Computed edits to a 63-residue minibinder against dihydrofolate reductase

The target is dihydrofolate reductase from Cytophagales, and the sequence used here may be a single domain of it.

Target sequence: MKITAIVAVDKNGAMGVENRLLCHLPDDLKFFKERTLGKTVIMGRRTFESIGKPLPNRYNIILTRQSTYEVDNCLIKHSIPECIDTLETLRGKDEEVFIIGGASIFEQTLAKWDKIILTVIDHEFTEADAFFPNFEAIYNNNSKGGGWNSKKLLLNHTIDERHKYSYSVYEICRDRRYTSKQSQIRQFQFI

Starting binder sequence: MKKMTIDKAIDSMAQRVMRAQPETKEDALAYMKELFEEYKKYNPELTEEDFNKAVKLYFFFTK

This is the structural model for those sequences.
């Protein structure tokens, strides 16, 4: 099973403010739809409630500790292992699954990600209160990033009449052969 | 014996119906009911709520 985090951040890794997106980027939303269409998306309860409805033509899984939480046309799960077990049983071990937030879900799933699709907005939103985990280490591809050893630019988007800010989209991949014991040794600095 | 957790039993029933590839919703439900009665023999704690969860799970992935 391939686990992909997909997110839009500012220059400092900020994702949102008061349970809202930082800004409106309609072409990035179109890109998000195209990459996730027909796939499984996993999100926290707050993220779902901010979206307001299930994402069309996708298998929507809401992760929450609330045992009685139910939403029509969504699957409710209560832990990441439970989520993965069901998906491997019913979708298979080669399925690509998307983690779409929020911050708590990204934190809980970080160790399991194989790939990140990262939109970086050319602006700093100083009011932001939600942040993508390990952004600097992952984005700068340094030895502290946990084996994120590949960063590929997928597109650049300029400012236009519908986009107040320019942005770039990256695909960042992990090779797990480099993330285990060697990563721990190399991250330790002696001065 | 087949002493599985309730969650694993639900997933297993949904998987078996998916693999059978029933032609109609009625065929899917009939097979699910047959599996539910079979699974209760080894997991007597299974309830009608668990059956309904297996049905929901099946249709969630086959729509």

Both the complexes and the verdicts on them come from a computational model that scores predicted interfaces; nothing here is measured.

1. The first mutant carries Met18Ile + Phe61Val. Met18 lies on the binder's first helix and packs against the target's Leu90. Phe61, on the third helix, has a wider reach, touching the target's Tyr59, Leu75, Leu87, Leu90 and Arg91. The predicted effect is strongly negative, and the starting design remains the working design. The model finds no dependable placement for this mutant, so its new contacts cannot be read. A likely contribution is the loss of bulk and of the aromatic ring at position 61, though the two edits are not separated.

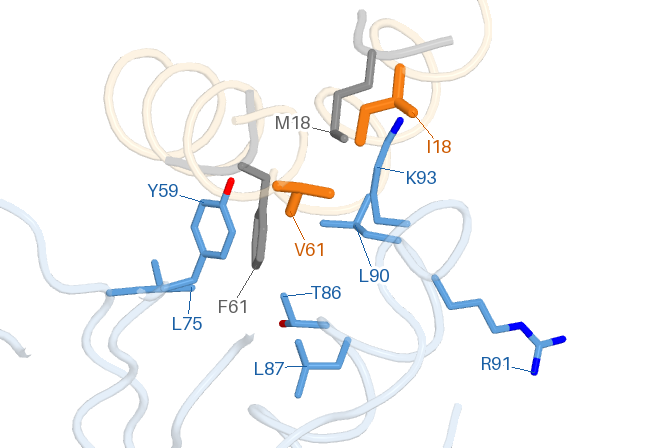
Met18Ile and Phe61Val near the target's Tyr59, Leu75, Leu87, Leu90 and Arg91, with the old side chains in gray, the new ones in orange and the target's residues in blue. These views use one predicted model apiece and draw its polar contacts as dashes; a bond that most other predictions lack is treated as absent in the text.

2. The second mutant combines Ala14Leu + Leu57Ala, enlarging one side chain and shrinking another. Ala14, on helix 1, sits against the target's Leu90. Leu57, on helix 3, packs on the target's Leu75, Thr86 and Leu90. The pair is heavily disfavored by the calculation, and the working design is unchanged. No reliable arrangement emerges. Alanine at position 57 probably fills too little of the space that leucine occupies, but added bulk at position 14 may matter as much.

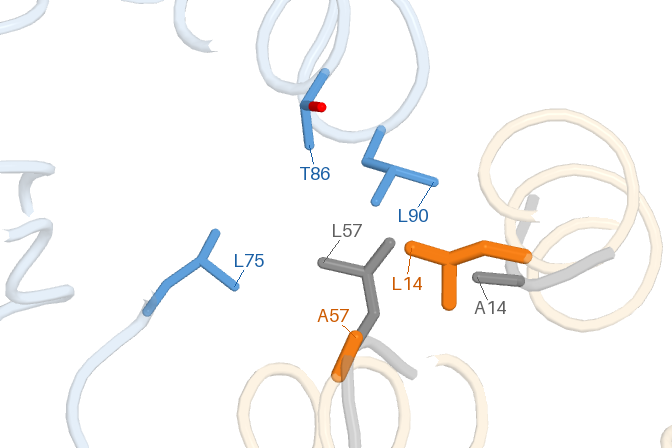
Ala14Leu and Leu57Ala, laid onto the earlier design's pose, beside the target's Leu75, Thr86 and Leu90.

3. Asp11Glu + Phe61Met comes next. Asp11, on helix 1, hydrogen-bonds to the target's Thr86 and packs against it, while Phe61 makes the broad set of contacts described above. Glutamate keeps the negative charge on a longer side chain; methionine stays hydrophobic but has no ring. Predicted binding is far weaker, and neither edit is kept. The model again loses a trustworthy pose, and the contacts do not show which change is responsible.

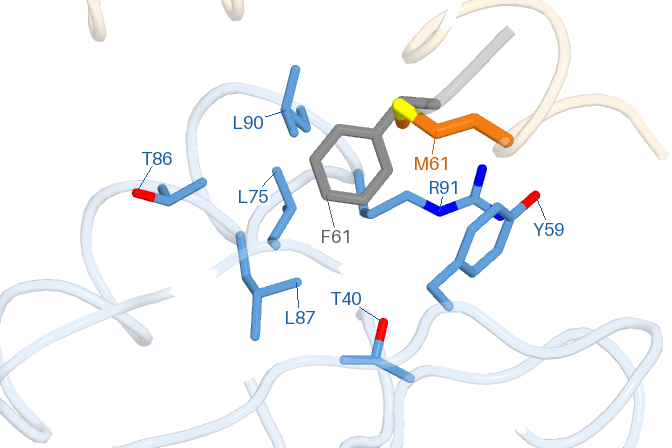
Phe61Met near the target's Tyr59, Leu75, Leu87, Leu90 and Arg91.

4. The fourth mutant is Met18Leu + Thr62Ala. Met18 still packs on the target's Leu90, and Thr62, on helix 3, has no steady contact with the target. The calculation favors this mutant by a plain margin, so both edits are carried forward and the working design now has Leu18 and Ala62. The contacts do not explain the gain: Leu18 makes only a light contact with Leu90, less than methionine made, and Ala62 still has no steady partner.

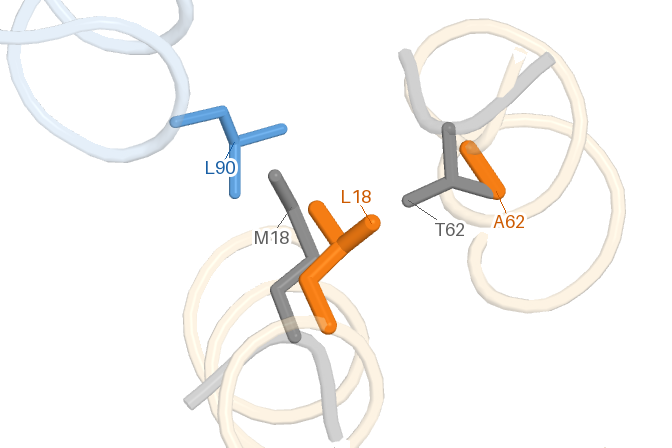
Met18Leu and Thr62Ala, with the target's Leu90.

5. Asp7Arg + Phe60Asn is tried on this new background. Asp7, near the start of helix 1, lies close to the target's Glu82, a pairing of like charges. Phe60, on helix 3, packs on the target's Tyr59, Asn60, Cys74 and Leu75. The predicted effect is strongly negative, and the working design stands. With no settled pose, there is no sign of whether Arg7 pairs with Glu82. Replacing a large aromatic ring with a small polar group at position 60 is a plausible cause.

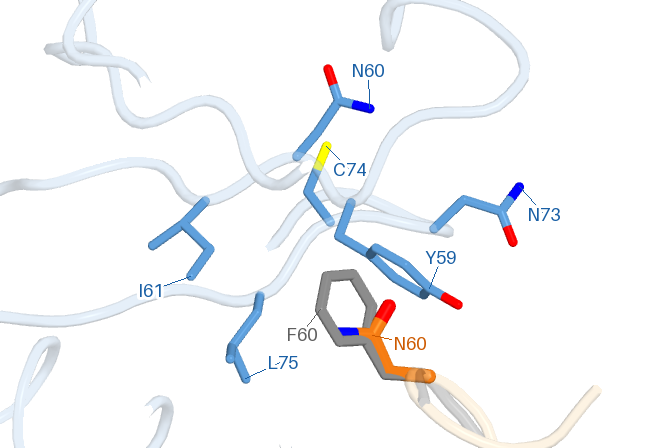
Phe60Asn, laid onto the earlier design's pose, near the target's Tyr59, Asn60, Cys74 and Leu75.

6. This mutant makes three changes, Asp11His + Leu18Phe + Phe60Gln. They replace the residue bonded to the target's Thr86, the leucine lying lightly against Leu90, and the phenylalanine packed on Tyr59, Asn60, Cys74 and Leu75. Predicted binding falls a long way, and all three edits are dropped. The interface is no longer modelled with confidence. Glutamine is polar and lacks a ring, which probably suits the site of Phe60 poorly, but the other two changes could also contribute.

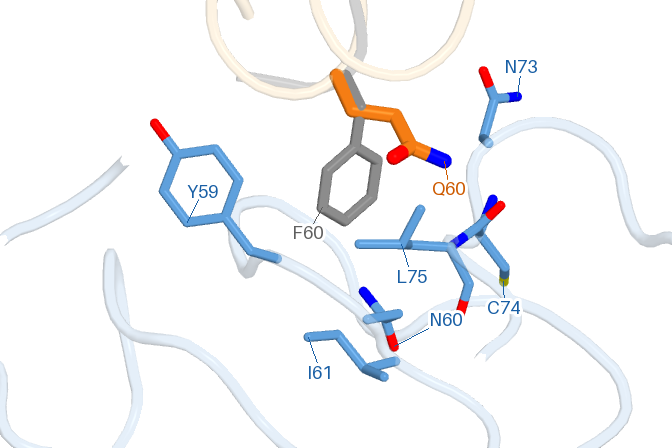
Phe60Gln, laid onto the earlier design's pose, near the target's Tyr59, Asn60, Cys74 and Leu75.

7. Gln15Ser + Phe61Leu changes one residue on each of the two contacting helices. The side chain of Gln15 hydrogen-bonds to the backbone of the target's Thr89 and packs on Thr89 and Leu90. Phe61 holds its usual place against Tyr59, Leu75, Leu87, Leu90 and Arg91. The calculation strongly disfavors the mutant, and the working design is retained. No firm pose is left to inspect. Leucine is hydrophobic but smaller than phenylalanine and not aromatic, which may be part of the cost.

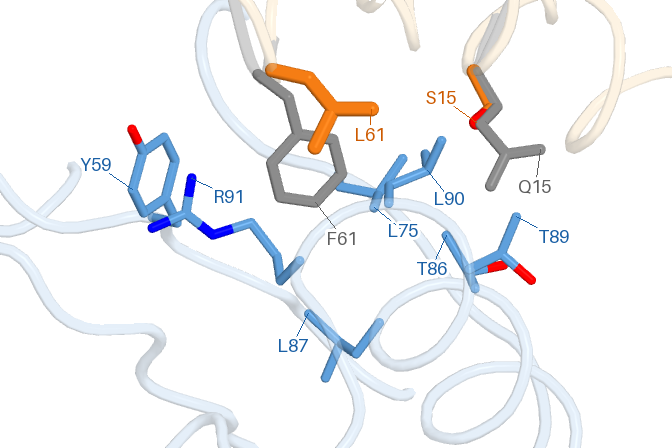
Gln15Ser and Phe61Leu, laid onto the earlier design's pose, near the target's Tyr59, Leu75, Thr89 and Leu90.

8. Asp11Asn + Phe60Trp tests a neutral relative of aspartate beside a larger aromatic. Asp11 bonds to and packs on the target's Thr86; Phe60 packs on Tyr59, Asn60, Cys74 and Leu75. Predicted binding is much weaker, and the working design does not change. The model cannot place the mutant convincingly. Asparagine lacks the negative charge of aspartate and tryptophan is bulkier than phenylalanine; either difference could be at fault.

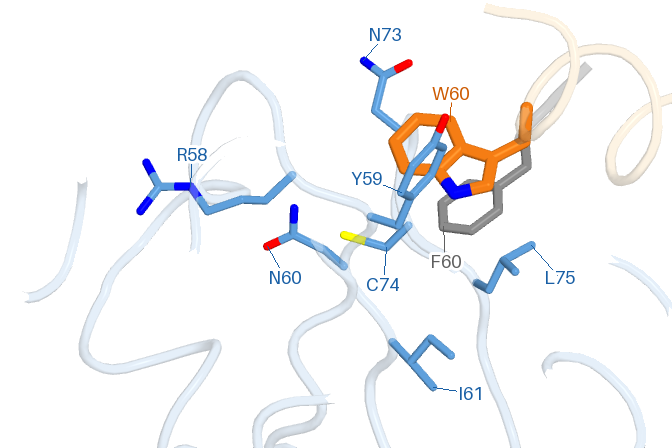
Phe60Trp near the target's Tyr59, Asn60, Cys74 and Leu75.

9. Asp11Ser + Gln15Met alters two neighbors on helix 1. Between them, the old residues hydrogen-bond to the target's Thr86 and to the backbone of Thr89, and pack on Thr86, Thr89 and Leu90. The predicted effect is negative and large, so both old residues stay. The new contacts are not reliably modelled. Methionine cannot replace the hydrogen bond made by the glutamine side chain, and serine is smaller than aspartate and uncharged, but the result does not divide the loss between them.

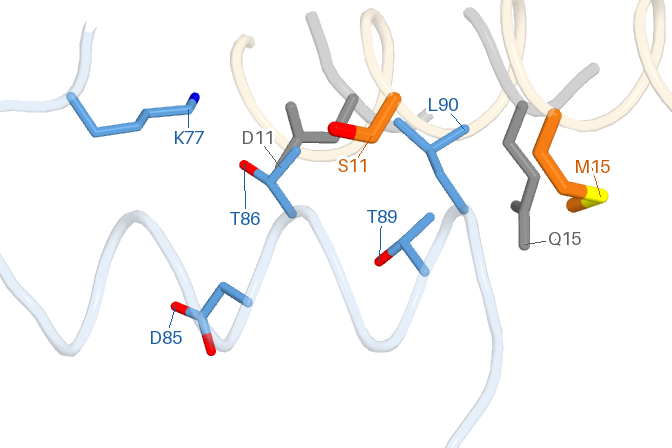
Asp11Ser and Gln15Met near the target's Thr86, Thr89 and Leu90.

10. Asp11Tyr + Leu57Tyr puts an aromatic residue on each contacting helix. Asp11 makes its hydrogen bond to the target's Thr86, and Leu57 packs on Leu75, Thr86 and Leu90. This mutant is ranked far below the working design, which is kept. Its pose is too uncertain to show where either ring goes. A simple inference is that tyrosine is too large for one or both of these places.

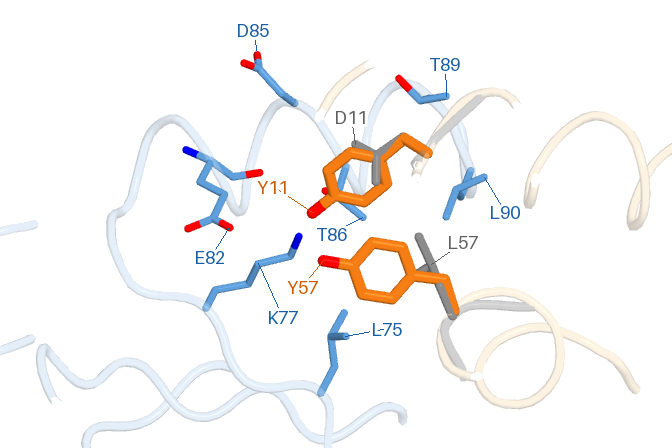
Asp11Tyr and Leu57Tyr, laid onto the earlier design's pose, near the target's Leu75, Thr86 and Leu90.

11. Phe61Leu + Ala62Ile + Lys63Gln covers the end of the chain. Phe61 touches the target's Tyr59, Leu75, Leu87, Leu90 and Arg91; Ala62 has no steady contact; Lys63, in the terminal loop, lies lightly against Tyr59. The predicted effect is strongly negative, and none of the three edits is carried forward. No dependable interface is returned. The loss of the ring at position 61 is a reasonable suspect, since this leucine also appears in an earlier disfavored mutant, but it is not isolated in either.

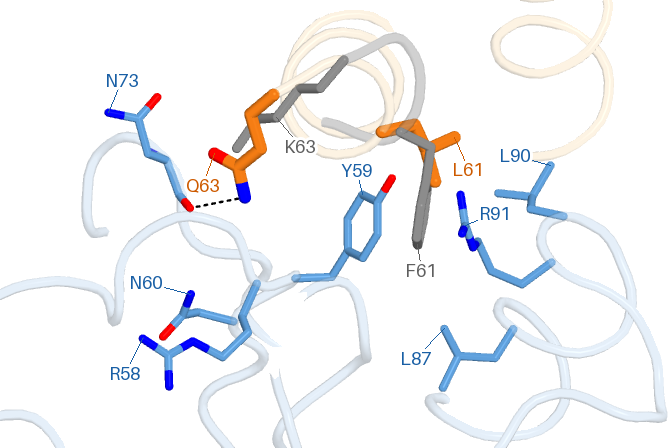
Phe61Leu and Lys63Gln near the target's Tyr59, Leu87, Leu90 and Arg91.

12. Leu57Thr + Lys63Leu trades a hydrophobic residue for a smaller, more polar one on helix 3, and a charged residue for a hydrophobic one in the loop. Leu57 packs on the target's Leu75, Thr86 and Leu90, and Lys63 grazes Tyr59. Predicted binding is essentially unchanged, so the working design is kept. Here the pose can be read. Thr57 retains only Leu90, and Leu63 has no steady contact, while the binder's Phe60 gains packing on the target's Ile61 and Phe61 gains packing on Thr86. These gains may offset the losses.

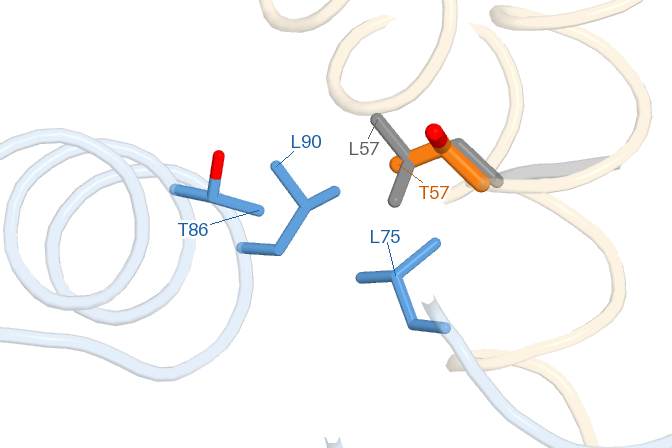
Leu57Thr near the target's Leu75, Thr86 and Leu90.

13. Gln15His + Lys56Tyr + Phe60Trp brings in three ringed side chains. Gln15 bonds to the backbone of the target's Thr89 and packs on Thr89 and Leu90, Lys56 on helix 3 lightly touches Glu70, and Phe60 packs on Tyr59, Asn60, Cys74 and Leu75. The calculation disfavors the combination by a wide margin, and the working design stays as it is. The interface is not confidently modelled. The added bulk of tryptophan at position 60 may be a poor fit, although the other edits leave this open.

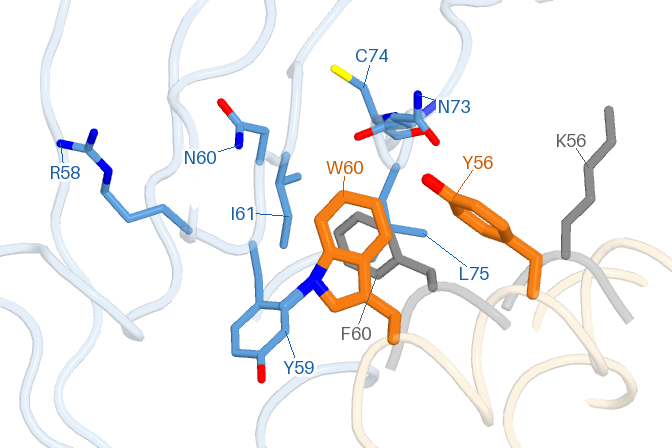
Lys56Tyr and Phe60Trp near the target's Tyr59, Asn60, Cys74 and Leu75.

14. Gln15Ala + Lys63Gln shortens a side chain on helix 1 and removes a positive charge from the loop. Gln15 has its hydrogen bond to the backbone of the target's Thr89 and its packing on Thr89 and Leu90; Lys63 only grazes Tyr59. Predicted binding is far stronger, and both edits enter the working design. Ala15 gives up the hydrogen bond but still packs on Thr89 and Leu90, and Gln63 now packs on Tyr59. Asp11 also gains packing on Thr89 and Leu90, and Phe60 on Asn73. The small alanine may allow the closer fit around Thr89 and Leu90, but the two edits share the credit.

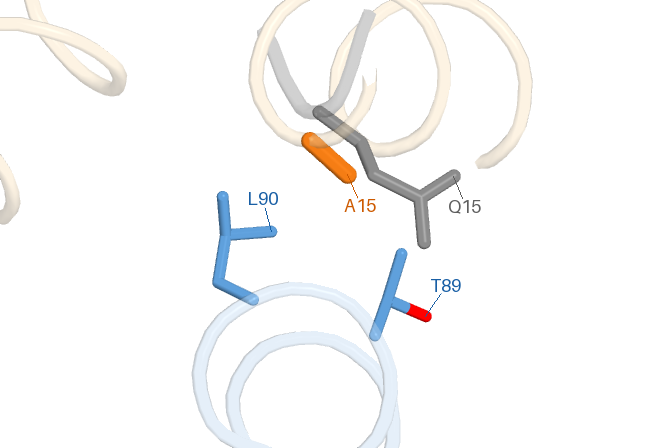
Gln15Ala near the target's Thr89 and Leu90.

15. Asp7Lys + Tyr31Lys + Met32Ala joins one interface edit to two on helix 2. Asp7 faces the like charge of the target's Glu82, whereas Tyr31 and Met32 have no steady target contact. The calculation favors this mutant plainly, and all three edits are carried forward. Lys7 forms a salt bridge with Glu82, while Lys31 and Ala32 remain without steady contacts. Replacing repulsion with attraction at position 7 is the likeliest reason, though a contribution from helix 2 cannot be excluded.

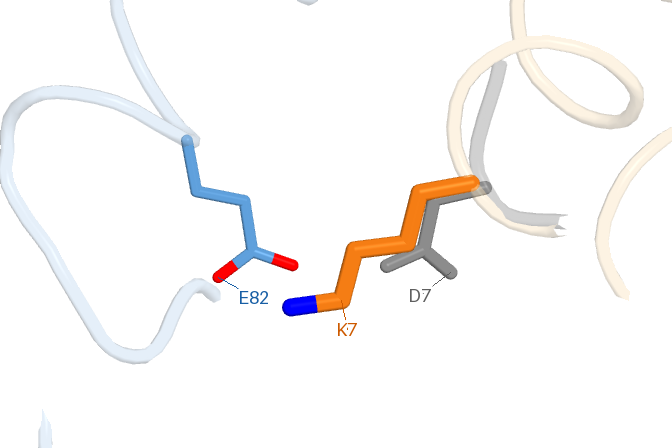
Asp7Lys beside the target's Glu82.

16. Asp11Lys + Leu18Trp + Phe60Asp is built on that design. Asp11 hydrogen-bonds to the target's Thr86 and packs on Thr86, Thr89 and Leu90; Leu18 now packs on Leu90; Phe60 packs on Tyr59, Asn60, Asn73, Cys74 and Leu75. Predicted binding is far weaker, and the working design is left intact. The model offers no reliable pose. A charged aspartate probably suits the mostly packed surroundings of Phe60 badly, but the three effects cannot be told apart.

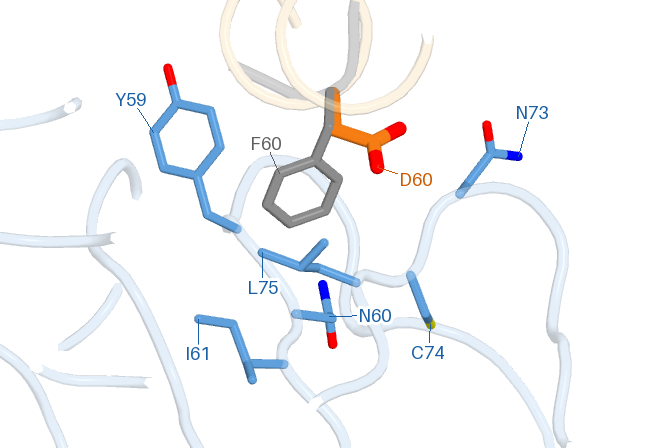
Phe60Asp, laid onto the earlier design's pose, near the target's Tyr59, Asn60, Asn73, Cys74 and Leu75.

The best design by the calculation is therefore the one reached with Asp7Lys + Tyr31Lys + Met32Ala, which also carries Met18Leu, Thr62Ala, Gln15Ala and Lys63Gln. It is predicted to bind far more strongly than the starting design, and its interface is modelled with confidence.

Final binder sequence: MKKMTIKKAIDSMAARVLRAQPETKEDALAKAKELFEEYKKYNPELTEEDFNKAVKLYFFFAQ

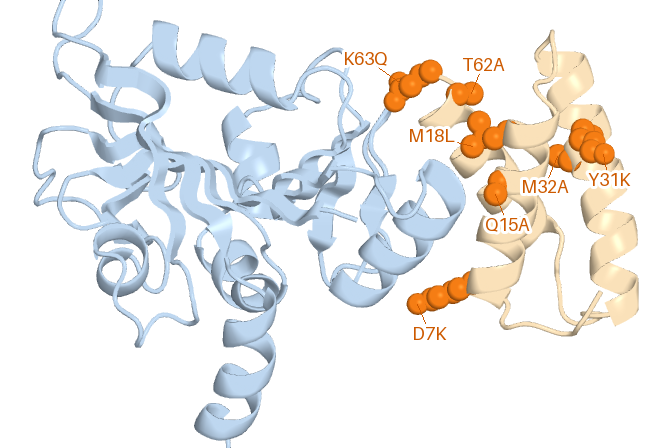
The whole final complex, with the target in pale blue, the binder in pale orange and the side chains that differ from the start shown as orange spheres.

What this target wants, as far as the predictions go, is a binder with two helices that carry different chemistry. On helix 3, the predictions favor phenylalanine at positions 60 and 61, packed against the target's Tyr59 and Leu75 and their neighbors. Every mutant that changes either one is strongly disfavored, whether the substitute is polar, charged, smaller or, at position 60, the larger tryptophan. Each of those mutants carries other edits too, so the pattern is suggestive, not proven. Leucine is the safe choice at position 57: threonine is tolerated alongside a loop edit, while alanine and tyrosine appear only in disfavored mutants.

On helix 1, aspartate at position 11 is best left alone. It bonds to the target's Thr86, and none of its six replacements appears in a favored mutant, though none is tested by itself. Position 7 calls for a positive charge facing Glu82. Lysine supplies it; arginine appears only beside the loss of Phe60, so it remains unjudged. Near Leu90, the favored designs have small alanine at positions 14 and 15 and leucine at position 18, whereas larger aromatics at position 18 occur only in disfavored combinations. In the loop, glutamine at position 63 can pack on Tyr59, but its benefit is not separated from that of Ala15.

The changes to avoid are those that strip the rings from helix 3, replace Asp11, or set a negative charge against Glu82. Whether any of these designs binds in reality remains unknown.